# Substitutions in a nanobody designed against adenosylcobinamide kinase

The target was adenosylcobinamide kinase from Leptospira.

Target sequence: MARMIFISGGCRSGKSKFALEQAGKEEGEKIFLATCPNIDEEMNSRIERHKQERKGWRTIEEEIELSQIFSDLPPGSVIILDCLSLWINNLMYRSSGSLTQDEVQALSLNLANSIQASNAKSVFIVTNEVGMGLVPENREGRTFRDLLGICNQAIALSSQEAYFLVSGLSISLKPKPENAI

Starting nanobody, numbered sequentially along the chain: QVQLVESGGGSVQAGGSLRLSCAASGRTLERLAVAWFRQAPGKERENVAVISRGSFQTYYAESVKGRFTISRDNAKNTVYLQMNSLKPEDTAVYYCAAFGYWEGGEALEEDIDYWGQGTQVTVSS

All structures, and all gains, losses and neutral effects on binding, were computed rather than measured.

## Y101->Q

The Y101->Q substitution greatly hurt predicted binding relative to the starting design, which remained the incumbent. Y101, in the binder's CDR3, had rested against target residues C36, R46 and L86. With glutamine, the binder could not be placed reliably. A flexible polar amide was probably a poor replacement for the broad face of the ring.

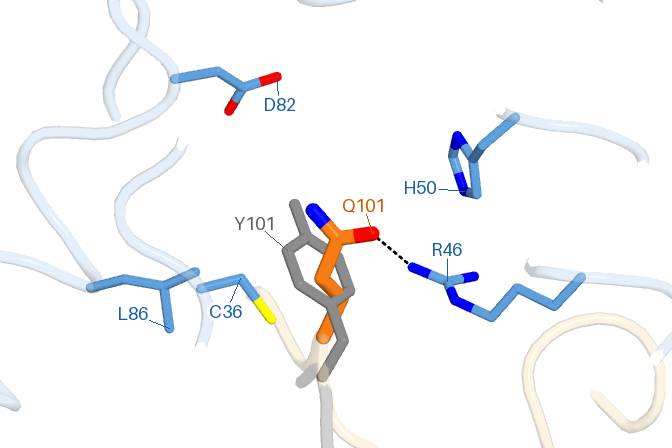
Y101->Q near target C36, R46, D82 and L86, with the old side chain in gray, the new one in orange and target residues in blue. Throughout, dashed lines are the polar contacts of just the one model drawn; some don't hold up in repeat predictions, and the text doesn't count them.

## G100->P

G100->P gave a variant predicted to bind about as tightly as the incumbent. The CDR3 glycine had only grazed target C36, P37, I39, M43 and N44. Proline made firmer contact with C36 and M43, but binder E110 lost its backbone hydrogen bond to target R49. The gain and loss may have cancelled, and glycine was kept.

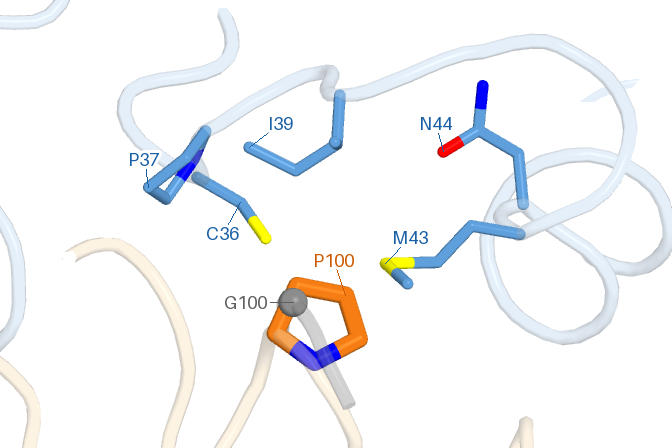
G100->P beside target C36, P37, I39, M43 and N44.

## R31->K and Q57->L

The joint effect of R31->K and Q57->L on predicted binding was detrimental, and neither was kept. R31 in CDR1 had formed a salt bridge with target E63 and leaned on Y93, while Q57 in CDR2 had contacted target F144. The variant had no dependable binding geometry. Lysine keeps the charge but lacks arginine's reach and flat guanidinium group, which may have mattered, although either substitution could have been responsible.

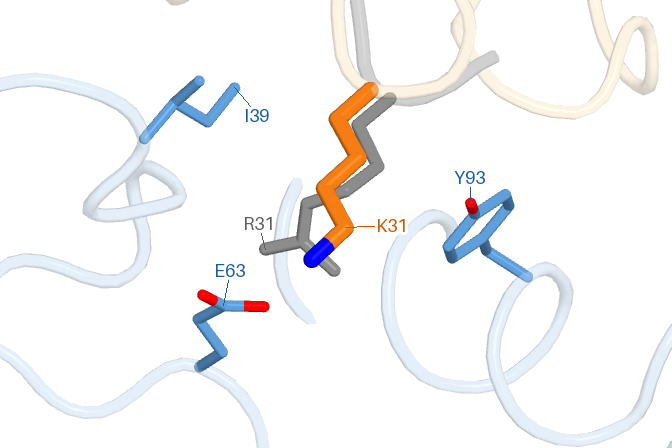
R31->K with target I39, E63 and Y93.

## F56->Y and Y101->R

Combining F56->Y with Y101->R severely weakened modelled binding, so the incumbent stood. F56 in CDR2 had lain against target M92, Y93, G97 and E140, and binder Y101 against target C36, R46 and L86. No convincing arrangement emerged for the variant. Burial of a new hydroxyl at 56 and loss of the ring at 101 were both plausible causes.

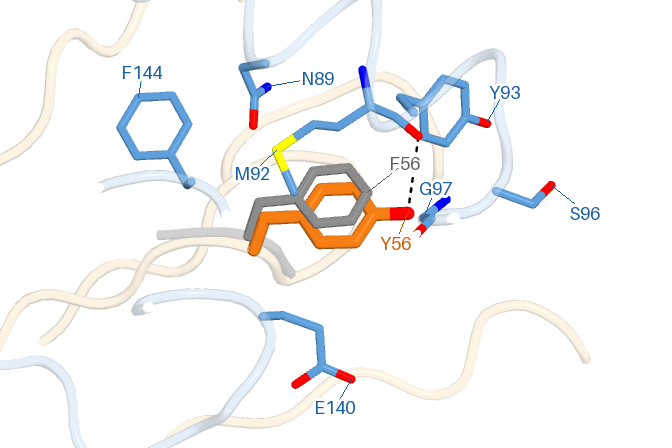
F56->Y among target M92, Y93, G97, E140 and F144.

## S52->A and Y101->F

The variant carrying S52->A and Y101->F was predicted to bind far more loosely than the incumbent and was dropped. S52 in CDR2 had only brushed target N89, and phenylalanine preserved the ring that had met target C36, R46 and L86. Even so, the binder's position became uncertain. Each substitution removed only a hydroxyl, suggesting that at least one of those groups mattered more than the starting contacts implied.

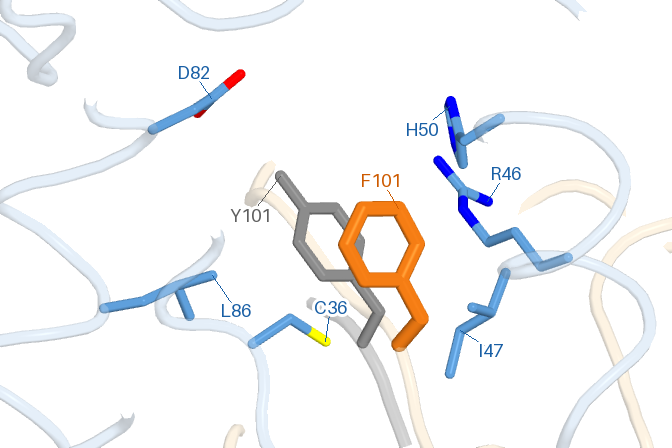
Y101->F near target C36, R46, D82 and L86.

## G54->K and D113->A

The computed effect of G54->K with D113->A was strongly detrimental, and both were discarded. G54 in CDR2 had made marginal contact with target Y93. D113 in CDR3 had touched target M43 and hydrogen-bonded to both the backbone and side chain of S45. The variant could not be positioned with confidence. Alanine's inability to form side-chain hydrogen bonds, or the added bulk at 54, could have explained the loss.

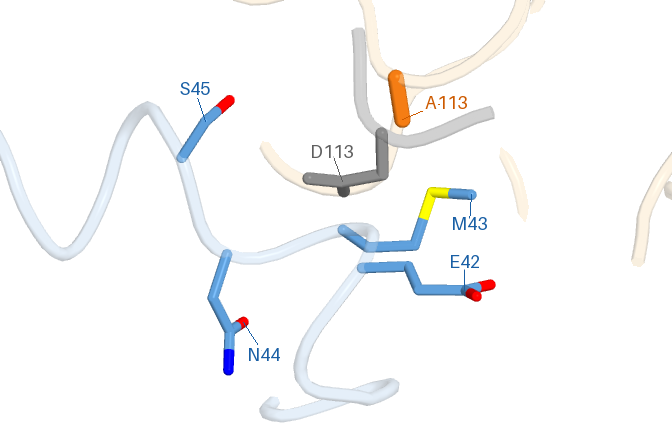
D113->A alongside target E42, M43, N44 and S45.

## E103->R

The E103->R substitution helped predicted binding, and this variant became the incumbent. The CDR3 glutamate had formed salt bridges with target K15 and R46, but also sat near the negative charge of D82. Arginine paired with D82 instead, contacted C83 and kept the backbone hydrogen bond to N128. Turning a repulsion into an attraction probably contributed.

Elsewhere, binder R31 and Y101 gained hydrogen bonds to the target backbone at I39 and D82, respectively, and binder R53 gained a backbone hydrogen bond to target N89. Binder R31, L108 and E110 lost contacts with target Y93, R12 and R49, respectively.

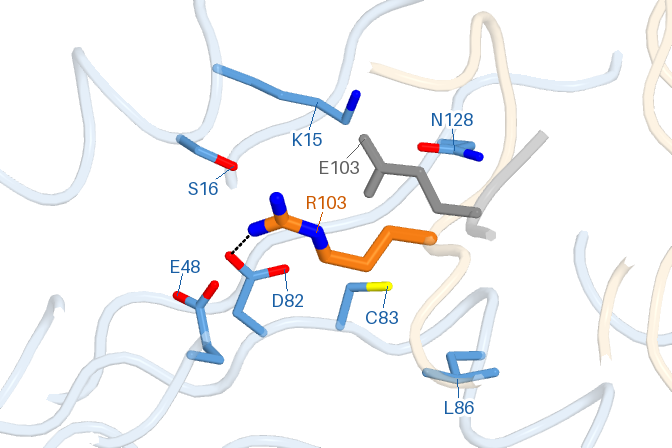
E103->R among target K15, D82, C83 and N128.

## R53->G and R103->E

R53->G together with R103->E produced a looser predicted binder than the incumbent, which was retained. Glycine kept the backbone hydrogen bond from CDR2 to target N89 but gave up the salt bridge with E63 and the contact with Y93. The restored binder E103 paired with target K15 and R46 in place of D82. The binder also shifted, gaining CDR1 contacts while losing hydrogen bonds from R31, S52 and Y101. The reversal probably undid the preceding gain, but its share could not be separated from that of the glycine.

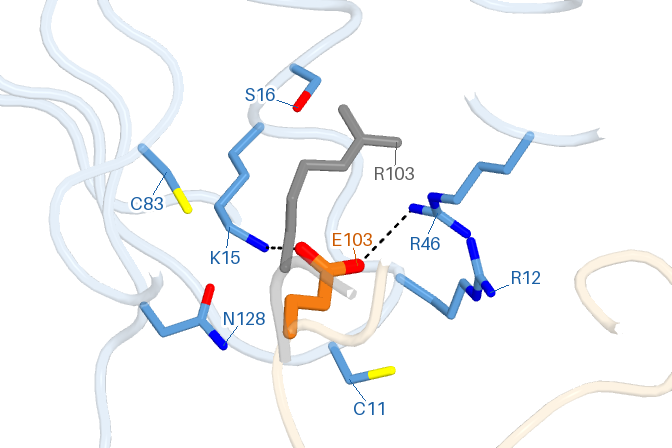
R103->E with target K15, R46, C83 and N128.

## F56->L

The effect of F56->L on predicted binding was highly unfavorable, and phenylalanine stayed. Its ring had covered target M92, Y93, G97 and E140, whereas the leucine variant found no well-defined placement. Because this substitution was made alone, it suggested that hydrophobicity was not enough here and that the patch suited a larger, flat side chain.

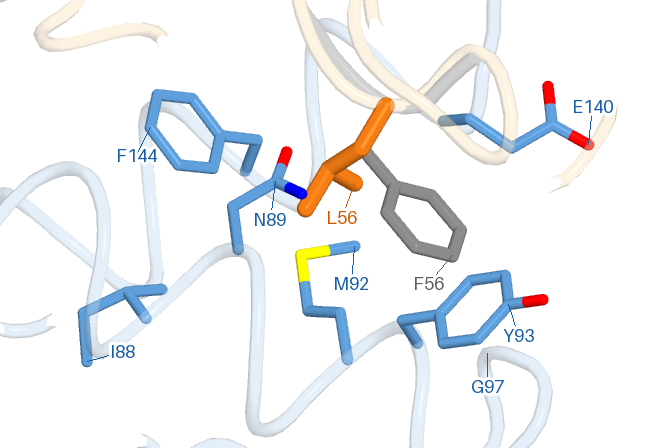
F56->L, with the variant laid onto the earlier design's pose, near target M92, Y93, G97 and E140.

## R53->Y

The R53->Y substitution improved modelled binding and was carried forward alongside R103. Tyrosine gave up the salt bridge with target E63 but kept the backbone hydrogen bond to N89. It settled against P37, N89, N90 and Y93 and added a hydrogen bond to N90.

Binder R31 took over the pairing with target E63 and regained contact with Y93, releasing the I39 backbone. Binder E30 also hydrogen-bonded to target Y93. The site appeared to suit a ring with a polar tip, particularly as another arginine could satisfy E63.

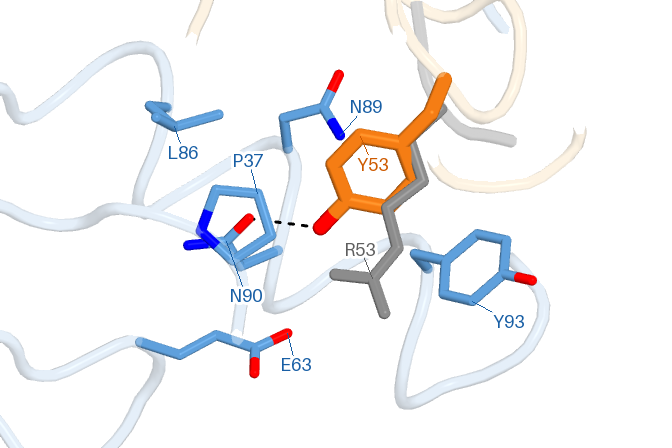
R53->Y amid target P37, E63, N89, N90 and Y93.

## Y101->R

Evaluated alone, Y101->R gave a binder expected to be weaker than the incumbent, and it was not adopted. Arginine still reached target C36 but lost tyrosine's contact with L86 and its hydrogen bond to the D82 backbone. Binder R27, S52 and D113 also lost polar interactions. As with glutamine, a flexible polar chain seemed unable to stand in for the phenol ring.

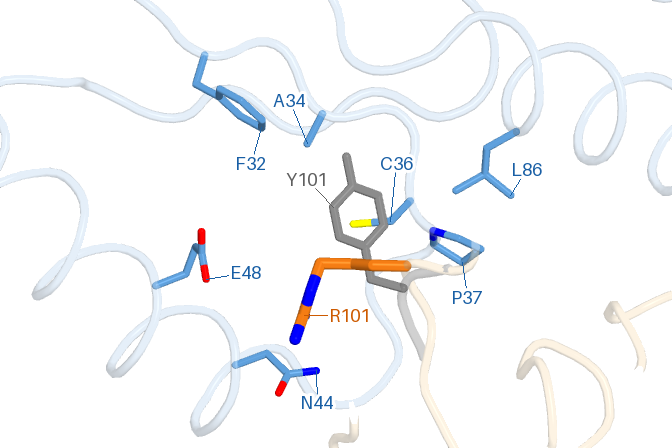
Y101->R beside target C36, P37, E48 and L86.

## S52->N

The predicted effect of S52->N on binding was detrimental, so serine was kept. In the incumbent, S52 hydrogen-bonded to target N89, whereas asparagine only skimmed L86 and N89. Binder D113 also lost a backbone hydrogen bond to target R46. The longer amide probably could not reproduce the geometry of the short hydroxyl.

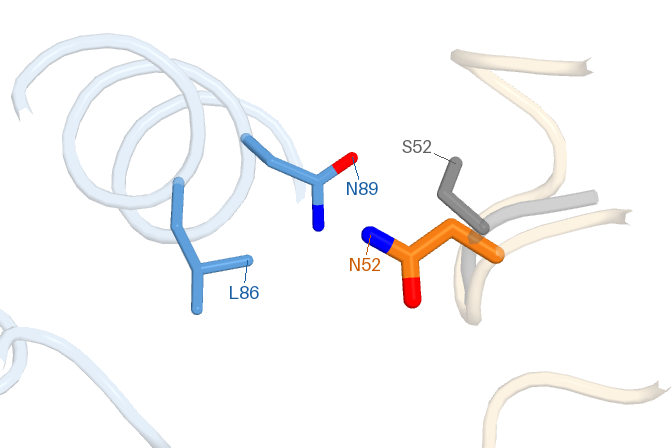
S52->N next to target L86 and N89.

## F99->Y

The F99->Y substitution was essentially neutral for predicted binding and was not retained. Neither residue at this CDR3 position made a persistent contact with the target, so the added hydroxyl apparently had no partner across the interface.

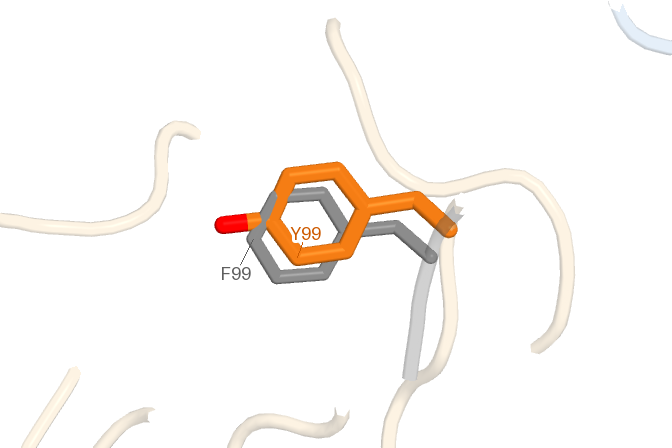
F99->Y, with no target residue close enough to be drawn.

## L32->M

With L32->M, the nanobody was predicted to bind about as tightly as the incumbent, which stayed in place. The CDR1 leucine had contacted target M43, and methionine contacted I39 instead. Binder Y114 lost a hydrogen bond to target E42. One hydrophobic contact seemed to have replaced another with little net effect.

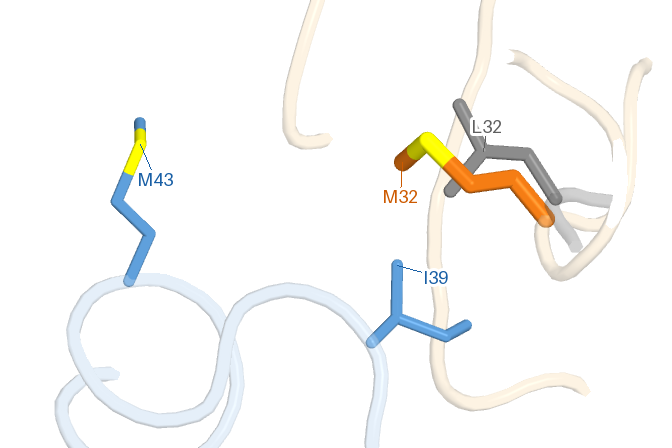
L32->M with target I39 and M43.

## R31->N and Y53->F

The effect of R31->N plus Y53->F on computed binding was severely detrimental, and the pair was rejected. Asparagine still touched target Y93 but lost the I39 contact and the E63 salt bridge. Phenylalanine kept its contacts with target P37 and Y93 and the backbone bond to N89, but no longer fitted closely against N89 and N90 or hydrogen-bonded to N90. Binder R27, E30 and D113 lost polar contacts too. Leaving E63 without either arginine partner and removing the tyrosine hydroxyl may both have contributed.

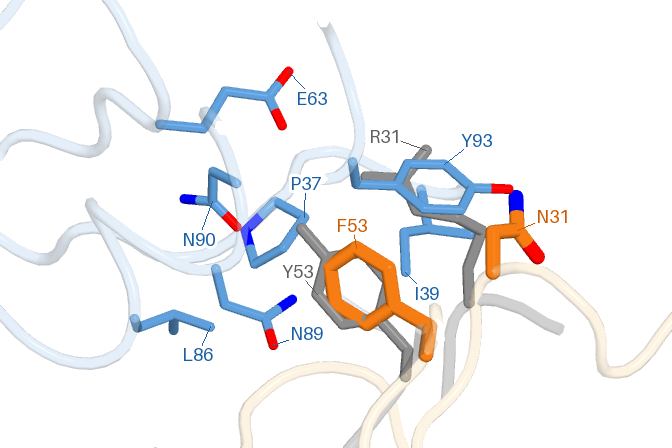
Y53->F and R31->N near target P37, I39, E63, N89, N90 and Y93.

## F99->L and R103->E

Together, F99->L and R103->E strengthened predicted binding, and the variant became the incumbent. Leucine lightly touched target M43, where phenylalanine had made no lasting contact. Glutamate exchanged arginine's interactions with target D82 and C83 for a salt bridge with K15, keeping the backbone bond to N128.

The binder shifted as well. Its R31 moved from target I39 to P37, its Y101 hydrogen-bonded to target D82, and its E110 gained a backbone bond to target N44. Binder R27 and L32 lost contacts with target E42 and M43, respectively. Since arginine had earlier outperformed glutamate, the preferred charge at 103 may have depended on the surrounding residues and orientation, but neither substitution could be credited alone.

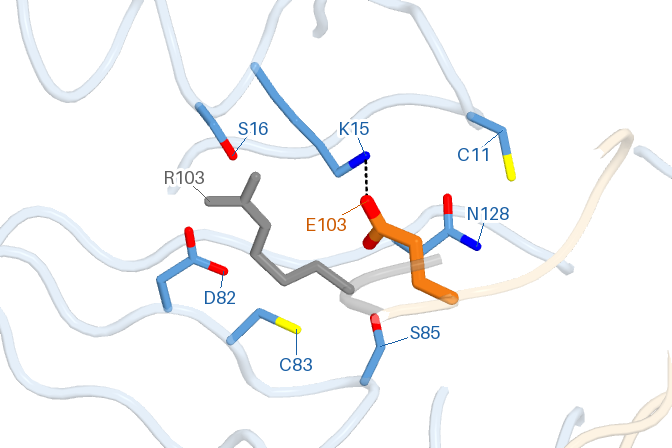
R103->E surrounded by target K15, D82, C83 and N128.

## S52->F

S52->F yielded a far looser predicted binder than the incumbent and was discarded. Serine now made only slight contact with target N89, while phenylalanine pressed against L86 and N89. However, binder F56 lost contact with N89, and binder I112 and D113 lost hydrogen bonds to target N44. The ring may have acted as a wedge, consistent with the earlier decline when this side chain was enlarged.

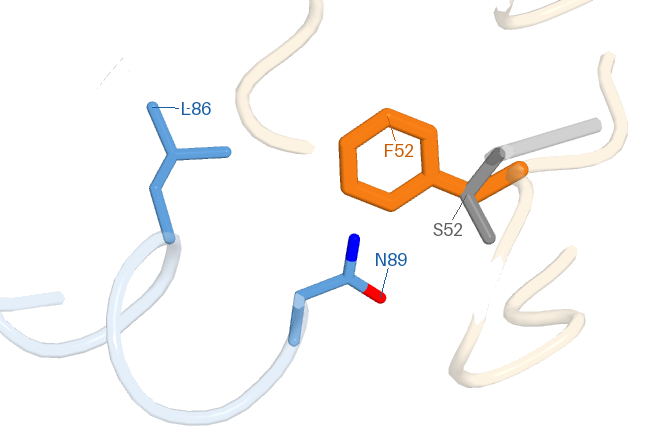
S52->F beside target L86 and N89.

## T28->S and G104->L

The effect of T28->S and G104->L on modelled binding was roughly neutral, and neither was kept. Position 28 in CDR1 made no stable target contact with either residue. In CDR3, G104 had grazed target C11, whereas leucine rested on N128. Binder E103 swapped its backbone bond to N128 for a side-chain one, and binder Q57 gained a hydrogen bond to the target's G141 backbone. The contacts did not explain why these additions brought no benefit.

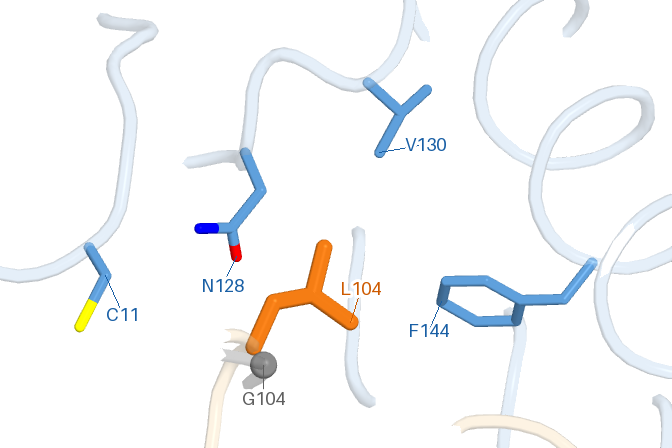
G104->L near target C11, N128, V130 and F144.

## Final design and target preferences

The best design overall carried R53->Y and F99->L, with position 103 back at its original glutamate. It was predicted to bind far better than the starting design, although confidence in its modelled interface was only moderate.

Final sequence: QVQLVESGGGSVQAGGSLRLSCAASGRTLERLAVAWFRQAPGKERENVAVISYGSFQTYYAESVKGRFTISRDNAKNTVYLQMNSLKPEDTAVYYCAALGYWEGGEALEEDIDYWGQGTQVTVSS

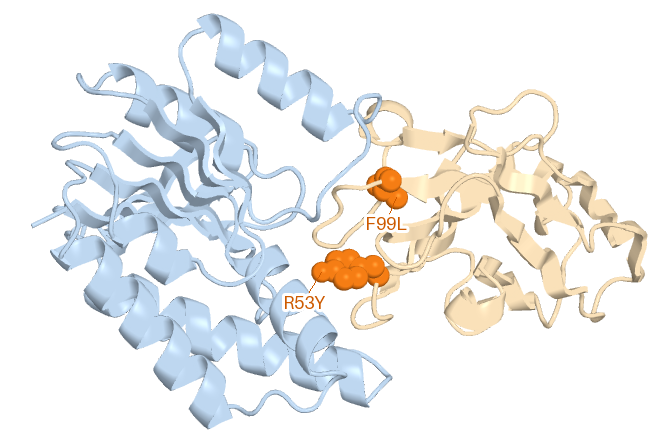
The whole final complex, with the target in pale blue, the binder in pale orange and the side chains from R53->Y and F99->L as orange spheres.

The predictions favored an interface built on aromatic side chains at binder positions 53, 56 and 101. Y53 combined ring contact near target P37 and Y93 with a hydrogen bond to N90. F56 covered the target helix bearing N89, M92 and Y93, and Y101 lay against target C36 and L86 while hydrogen-bonding to D82.

Around these rings, the favored design paired binder R31 with target E63, R27 with D40, and D111 with R12. Binder residues 110 to 114 hydrogen-bonded to target D40, E42 and N44, although most of these supporting contacts were not tested individually. Position 103 accommodated either charge, with glutamate facing target K15 or arginine facing D82, and position 52 did best as a small serine.

The predictions argued against replacing the rings at 56 or 101 with nonaromatic side chains, enlarging position 52, or removing the charge at 31 together with the hydroxyl at 53. Extra hydrophobic contact from positions 100 or 104 offered no evident gain. Overall, they favored well-fitted rings and polar groups matched to specific target partners over added bulk.